Minibinder mutations against a Mesorhizobium Rap1a protein

The target is a Rap1a immunity protein domain-containing protein from Mesorhizobium.

Target sequence: MRAKSVTASALLMLSTLSAQAGFFTGNELHGFCTGQGSFALAYIMGAADTINIDILGIDKKTGQKFEQQRFICVPPGATGGQVRDVACKYLSDHPEDRQLPATWLVYRALLIAWPCAQ

Starting binder: MSEKEKYKILKNAIEIAGEDFPKREVAVLFRRFVYAAIGADDNTPLLLAENYEELEKILENSKNEEGADAIFDKLLSTEAGRELVRRAKEKM

The predicted pose of the binder on its target:
Amino acid sequence: MRAKSVTASALLMLSTLSAQAGFFTGNELHGFCTGQGSFALAYIMGAADTINIDILGIDKKTGQKFEQQRFICVPPGATGGQVRDVACKYLSDHPEDRQLPATWLVYRALLIAWPCAQ
Amino acid sequence: MSEKEKYKILKNAIEIAGEDFPKREVAVLFRRFVYAAIGADDNTPLLLAENYEELEKILENSKNEEGADAIFDKLLSTEAGRELVRRAKEKM
Repeated sequence: MRAKSVTASALLMLSTLSAQAGFFTGNELHGFCTGQGSFALAYIMGAADTINIDILGIDKKTGQKFEQQRFICVPPGATGGQVRDVACKYLSDHPEDRQLPATWLVYRALLIAWPCAQ
Repeated sequence: MSEKEKYKILKNAIEIAGEDFPKREVAVLFRRFVYAAIGADDNTPLLLAENYEELEKILENSKNEEGADAIFDKLLSTEAGRELVRRAKEKM
């Protein structure tokens, strides 16, 4: 029941608040969206690919791929710029969430925009 | 450090990341590096490449070096990122 390394984790979170589960925060990505669009484009496209690829699991015994349930369905023909605009608009519209990891916010933006049909 | 060395380190980091740095976050950075290296623009479709050997070949043929330094500066700014890079270099 006791949390491991509570004191050390608390200090790290205070000093690196934006680094808990991700590399960039939503604040940093939002800044790229408004000031460094080429960086934002490449990052968001990389996040979109990772989300789509990482829903495929691999059976460690056989090496065979299997599909976990897919929640995000990017339309055929969507461009990288369109995907970036969806994520950047979400960041613009949700300043209350920007402290969260950028990849989580990209995931949420794409889920809202393009949920898979049930 | 050359661009080829940088993305080899990132590829190795994906395979060993887990406890200190989420594997998905490193994979995002690696794929971002690929998109930067090919000069992706608004009209570039998603690659959706499933294996990193294909992505590595794309990077080896690329002349675009922008963005790799920013990614490595961010990785090296934290203790966890420095340790991940150190371990990834040991596999080269």

All structures and outcomes here are computed predictions, with no experimental check.

1. Binder mutation R31->F replaces a helix 2 arginine that lies against target G46 and D49. Upon this change, the complex is predicted to form less readily, and the starting design remains the baseline. No reliable pose emerges, but a phenyl ring may be a poor neighbour for the acidic D49.

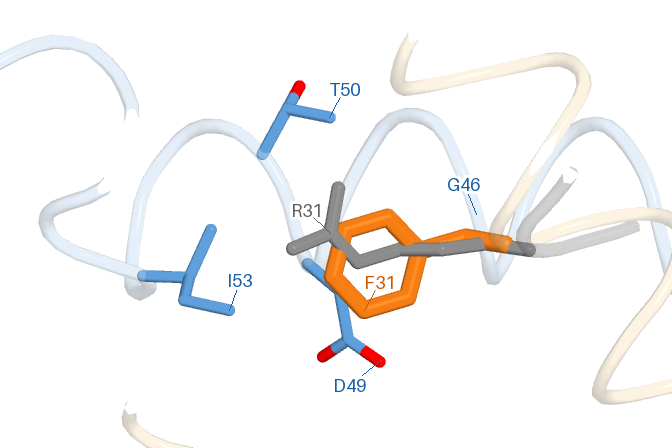
R31->F, with the old side chain gray, the new one orange, and target G46, D49, T50 and I53 blue. Dashes in these pictures mark polar contacts in a single prediction; the description keeps to bonds found in a majority of the models.

2. In R24->D + A27->K + L48->G, the first two residues only graze the target near T50, while loop residue L48 touches target D49 and N52. Should all three be made, predicted recognition of the target improves, so they become the baseline. D24 meets target I55, G48 keeps the backbone hydrogen bond to target D49, and binder K27, R31 and Y52 all engage target D54. The new salt bridges from K27 and R31 may help, though no mutation is isolated.

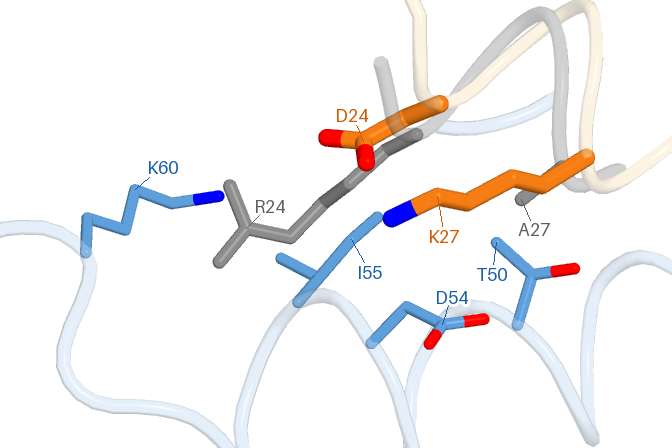
R24->D and A27->K with target T50, D54, I55 and K60.

3. K74->V removes a helix 4 lysine that rests on target F23 and F24 and pairs with E28. In silico, affinity falls far below the baseline. The valine contacts target F32 and F39 instead, which in this setting apparently fails to repay the lost interactions.

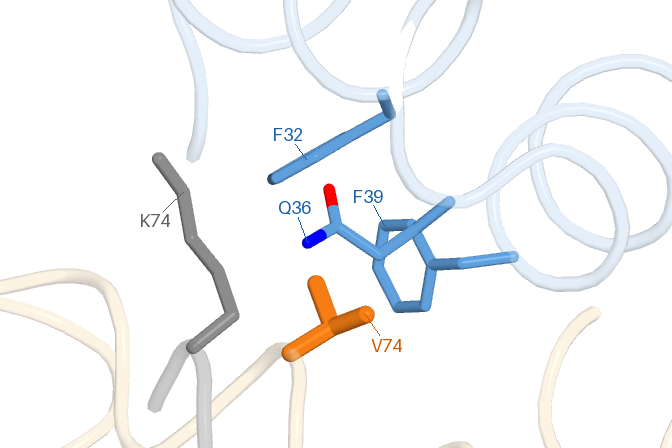
K74->V with target F32, Q36 and F39, the old binder overlaid on the new pose.

4. E19->W alters a helix 1 residue with no lasting target contact. With it in place, the modelled binder underperforms the baseline. The tryptophan also finds no steady partner, while binder F21 and Y52 lose their contacts with target F23 and D54, respectively. The effect is presumably indirect.

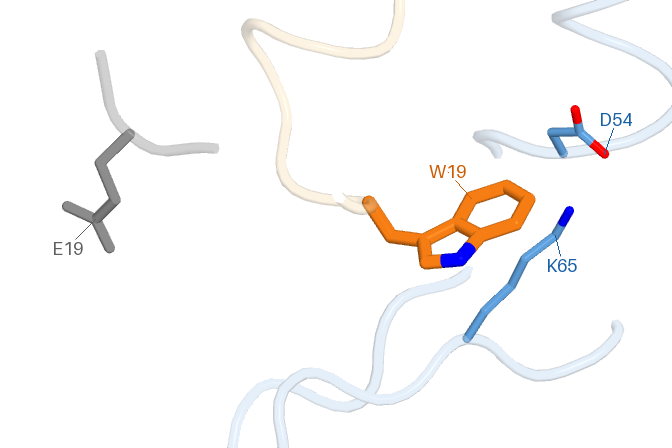
E19->W with target D54 and K65, the old binder overlaid on the new pose.

5. K74->I replaces the lysine that reaches target F23, F24 and E28. According to the structural model, it greatly decreases binding. Isoleucine settles on target F32 and F39, as valine does, and again the new hydrophobic contacts seem insufficient here.

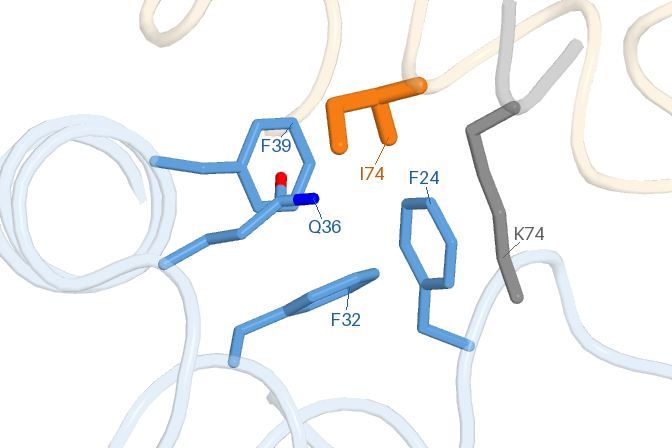
K74->I with target F24, F32, Q36 and F39, the old binder overlaid on the new pose.

6. V28->K + K74->I pairs that same substitution with one at a helix 2 valine nestled among target Y43, A47 and T50. Upon these mutations, the complex is predicted to form far less readily than the baseline's. There is no trustworthy pose. A long, charged residue probably suits the valine's site poorly, but K74->I is already very costly alone.

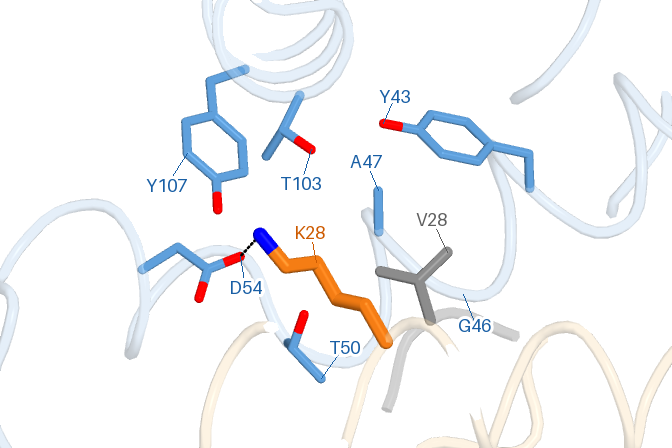
V28->K with target residues including Y43, A47, T50 and T103.

7. D24->N neutralizes a helix 2 aspartate that touches target I55. Should it be made, recognition is expected to improve greatly, and this variant becomes the baseline. Asparagine keeps the I55 contact. The likely benefit is the removal of a negative charge near target D54 with little change in shape.

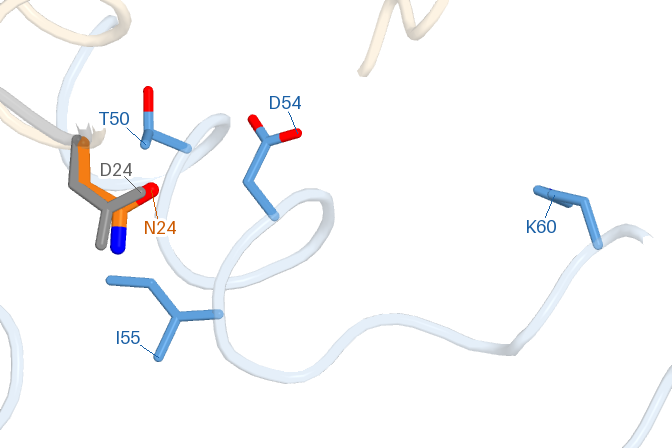
D24->N with target T50, D54, I55 and K60.

8. K74->V is tried on the new baseline, where the lysine contacts target F23, F24 and E28 and hydrogen-bonds to the F23 backbone. In silico, affinity declines sharply. Valine retains only target F24, suggesting that nothing compensates for the lost polar interactions.

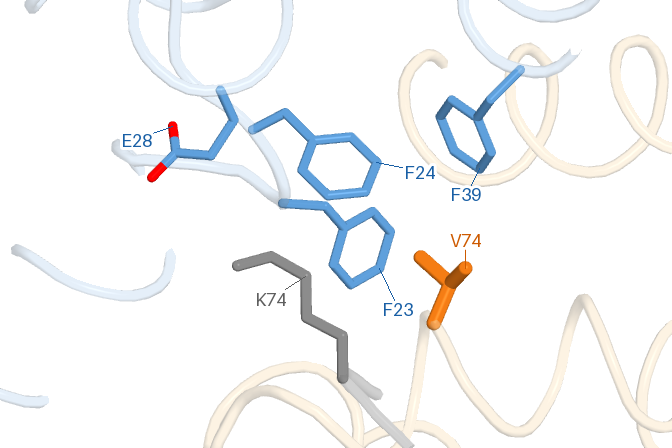
K74->V with target F23, F24, E28 and F39.

9. K74->I replaces the same lysine, with its links to target F23, F24 and E28. With isoleucine in place, the binder is predicted to fall far short of the baseline. I74 holds no stable contact, and binder E66 and I71 lose target S38 and F39, so helix 4 seems poorly seated.

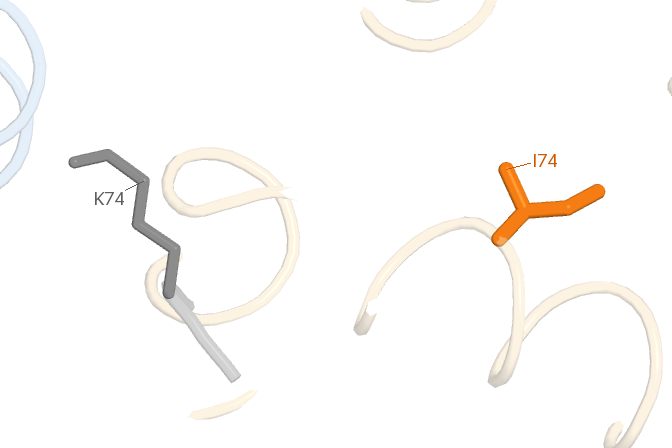
K74->I, the old binder overlaid on the new pose, with no target residue near enough to draw.

10. R32->S + K74->V changes a helix 2 arginine lying across target F39, A42 and Y43, along with the lysine at target F23, F24 and E28. According to the structural model, the pair increases binding, and it becomes the baseline. S32 keeps target F39 and Y43, while binder V74 now contacts target F24, F32, Q36 and F39. Only R32->S separates this from trial 8, so the smaller residue may let the valine settle into the aromatic patch. Serine without the valine is untested.

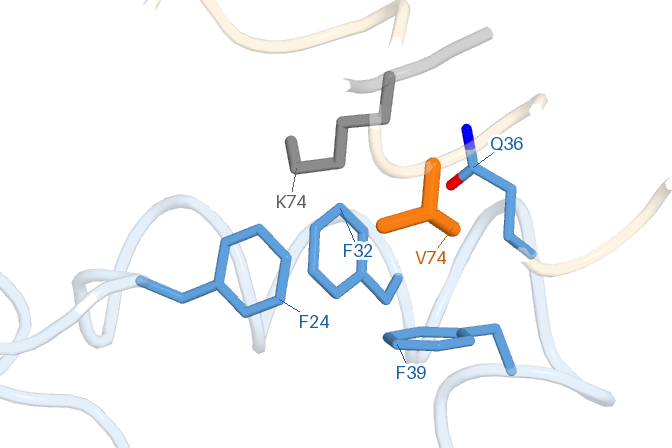
K74->V with target F24, F32, Q36 and F39, the old binder overlaid on the new pose.

11. S32->R + D42->N alters the serine on target F39 and Y43 and a loop aspartate salt-bridged to target R84. Upon these changes, the modelled complex forms far less readily. R32 regains target A42, and N42 keeps the backbone bonds to target T79 and G81 but offers R84 only a hydrogen bond. Restoring the binder's R32 and V74 pairing could explain the drop, so the cost of losing the salt bridge is unknown.

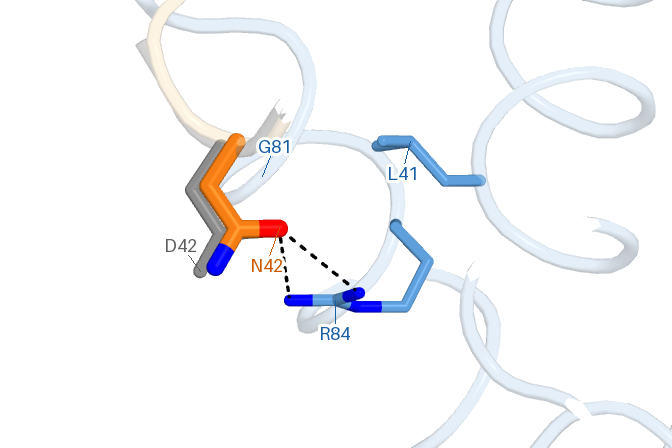
D42->N with target L41, G81 and R84.

12. E50->V replaces a loop glutamate resting on target I53. Should it be made, predicted recognition continues essentially unaltered, and the baseline stays. Valine makes no persistent contact, which suggests the I53 contact contributes little.

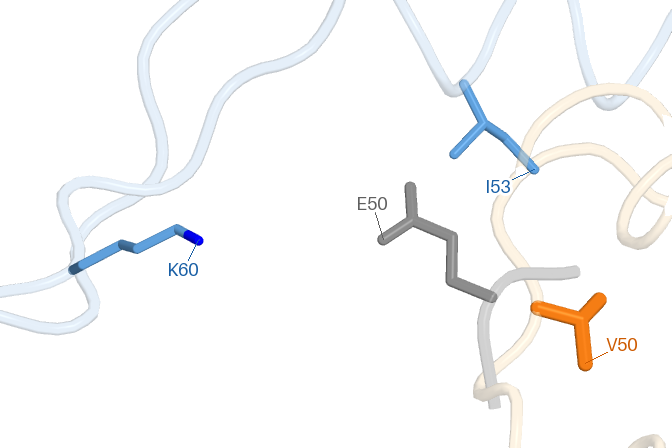
E50->V with target I53 and K60.

13. T44->H changes a loop threonine that touches target M45 and shares a backbone hydrogen bond with target G80. In silico, affinity is on par with the baseline, which is retained. Histidine preserves both interactions, plausibly because a main-chain bond depends little on the side chain.

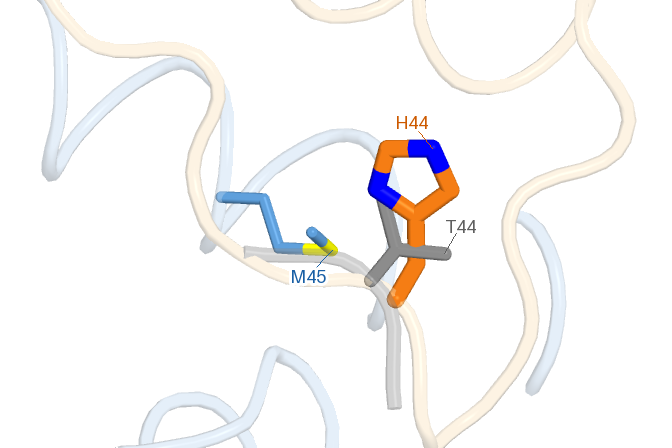
T44->H with target M45.

14. L46->D + G48->R alters a loop leucine set against target M45, A48, V74 and V83, and the glycine whose backbone bonds to target D49. With both in place, the binder roughly matches the baseline in the prediction, and neither is kept. D46 sits near the like-charged target D49, and R48 touches target N52. These contacts do not explain why losing the leucine is tolerated.

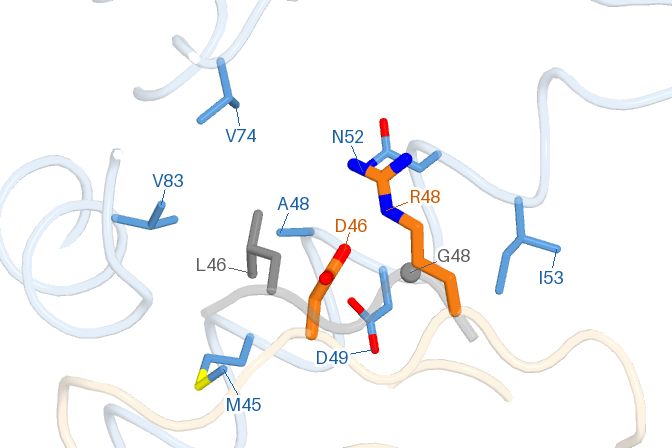
L46->D and G48->R with target residues including M45, D49, N52 and V83.

15. A49->L + A70->S replaces a loop alanine skimming target D49 and I53 and a helix 4 alanine skimming target S38 and F39. According to the structural model, binding is about the same, so the baseline stands. L49 gains a backbone hydrogen bond to target D49, while S70 remains marginal. Both side chains seem peripheral.

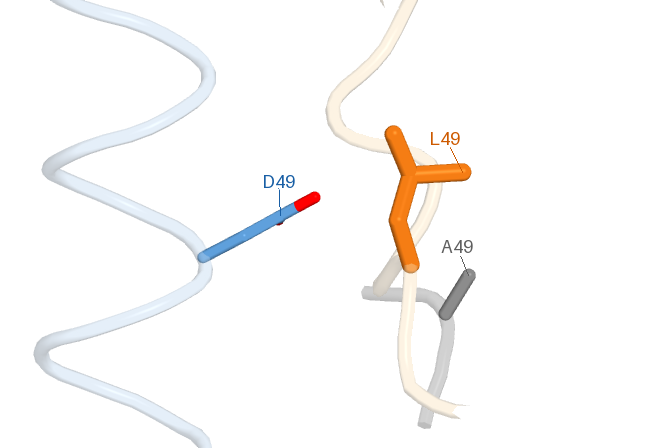
A49->L with target D49.

16. L46->F enlarges the leucine on target M45, A48, V74 and V83. Upon this mutation, the complex is expected to form about as readily, and the baseline is unchanged. Phenylalanine contacts target M45, G80 and V83, apparently an even trade in packing.

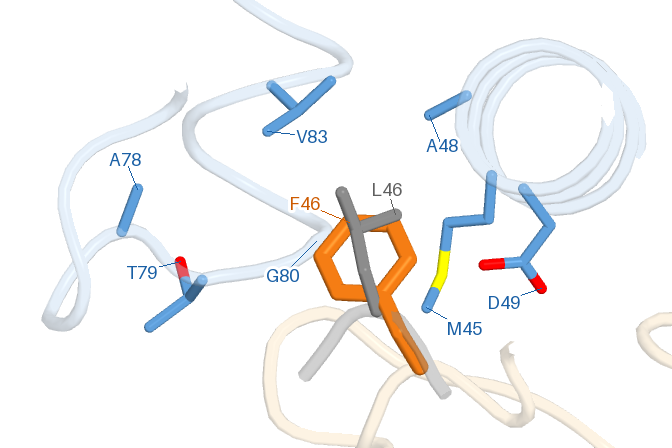
L46->F with target residues including M45, A48, G80 and V83.

17. T44->V + L46->F + A70->I changes the two loop residues on target M45 and the alanine at the edge of target S38 and F39. Should all three be made, computed recognition stays about level, and none is carried forward. V44 keeps the threonine's contacts, F46 meets target M45, A48 and V74, and I70 reaches target F39. Extra hydrophobic surface seems to add little here.

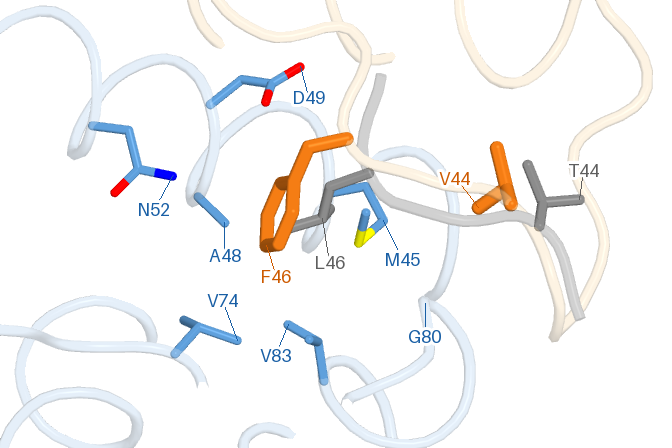
L46->F and T44->V with target residues including M45, A48, V74 and G80.

18. A40->S adds a hydroxyl to a loop alanine that brushes target L41 and M45. In silico, affinity is comparable to that of the baseline, which stays. Serine makes equally faint contact, probably too little to matter.

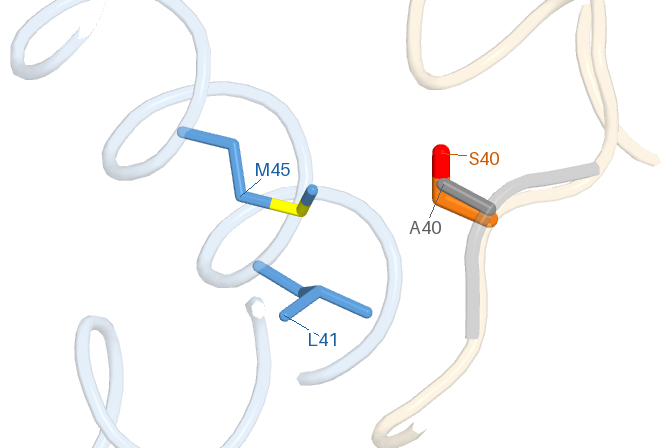
A40->S with target L41 and M45.

The best design is that of trial 10, predicted to bind far better than the start. It carries R24->N + A27->K + R32->S + L48->G + K74->V.

Final binder: MSEKEKYKILKNAIEIAGEDFPKNEVKVLFRSFVYAAIGADDNTPLLGAENYEELEKILENSKNEEGADAIFDVLLSTEAGRELVRRAKEKM

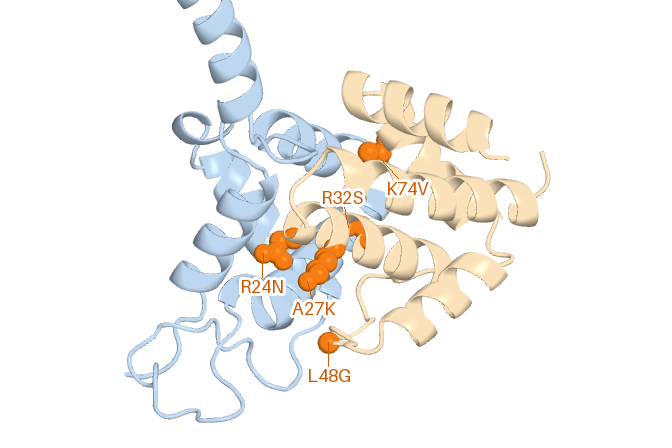
The final complex, with the target pale blue, the binder pale orange and side chains that differ from the start as orange spheres.

The predictions favor a binder whose helix 2 presents neutral N24 beside target I55 and basic K27 and R31 toward target D54. Compact V28 fits against target Y43 and A47, while binder E25 and Y35 hydrogen-bond to target T103 and D49, respectively. The following loop holds target T79 to G81 through backbone bonds, with binder D42 also pairing with target R84.

At the target's F24, F32 and F39 patch, the favored arrangement is binder V74 together with a small serine at 32. If position 32 is arginine, lysine at 74 is strongly preferred to valine or isoleucine, so these sites are best chosen together.

The predictions disfavor aspartate at binder position 24, phenylalanine at 31, tryptophan at 19 and, less certainly, lysine at 28. Positions 40, 44, 46, 49, 50 and 70 accept the substitutions tried, without a clear gain.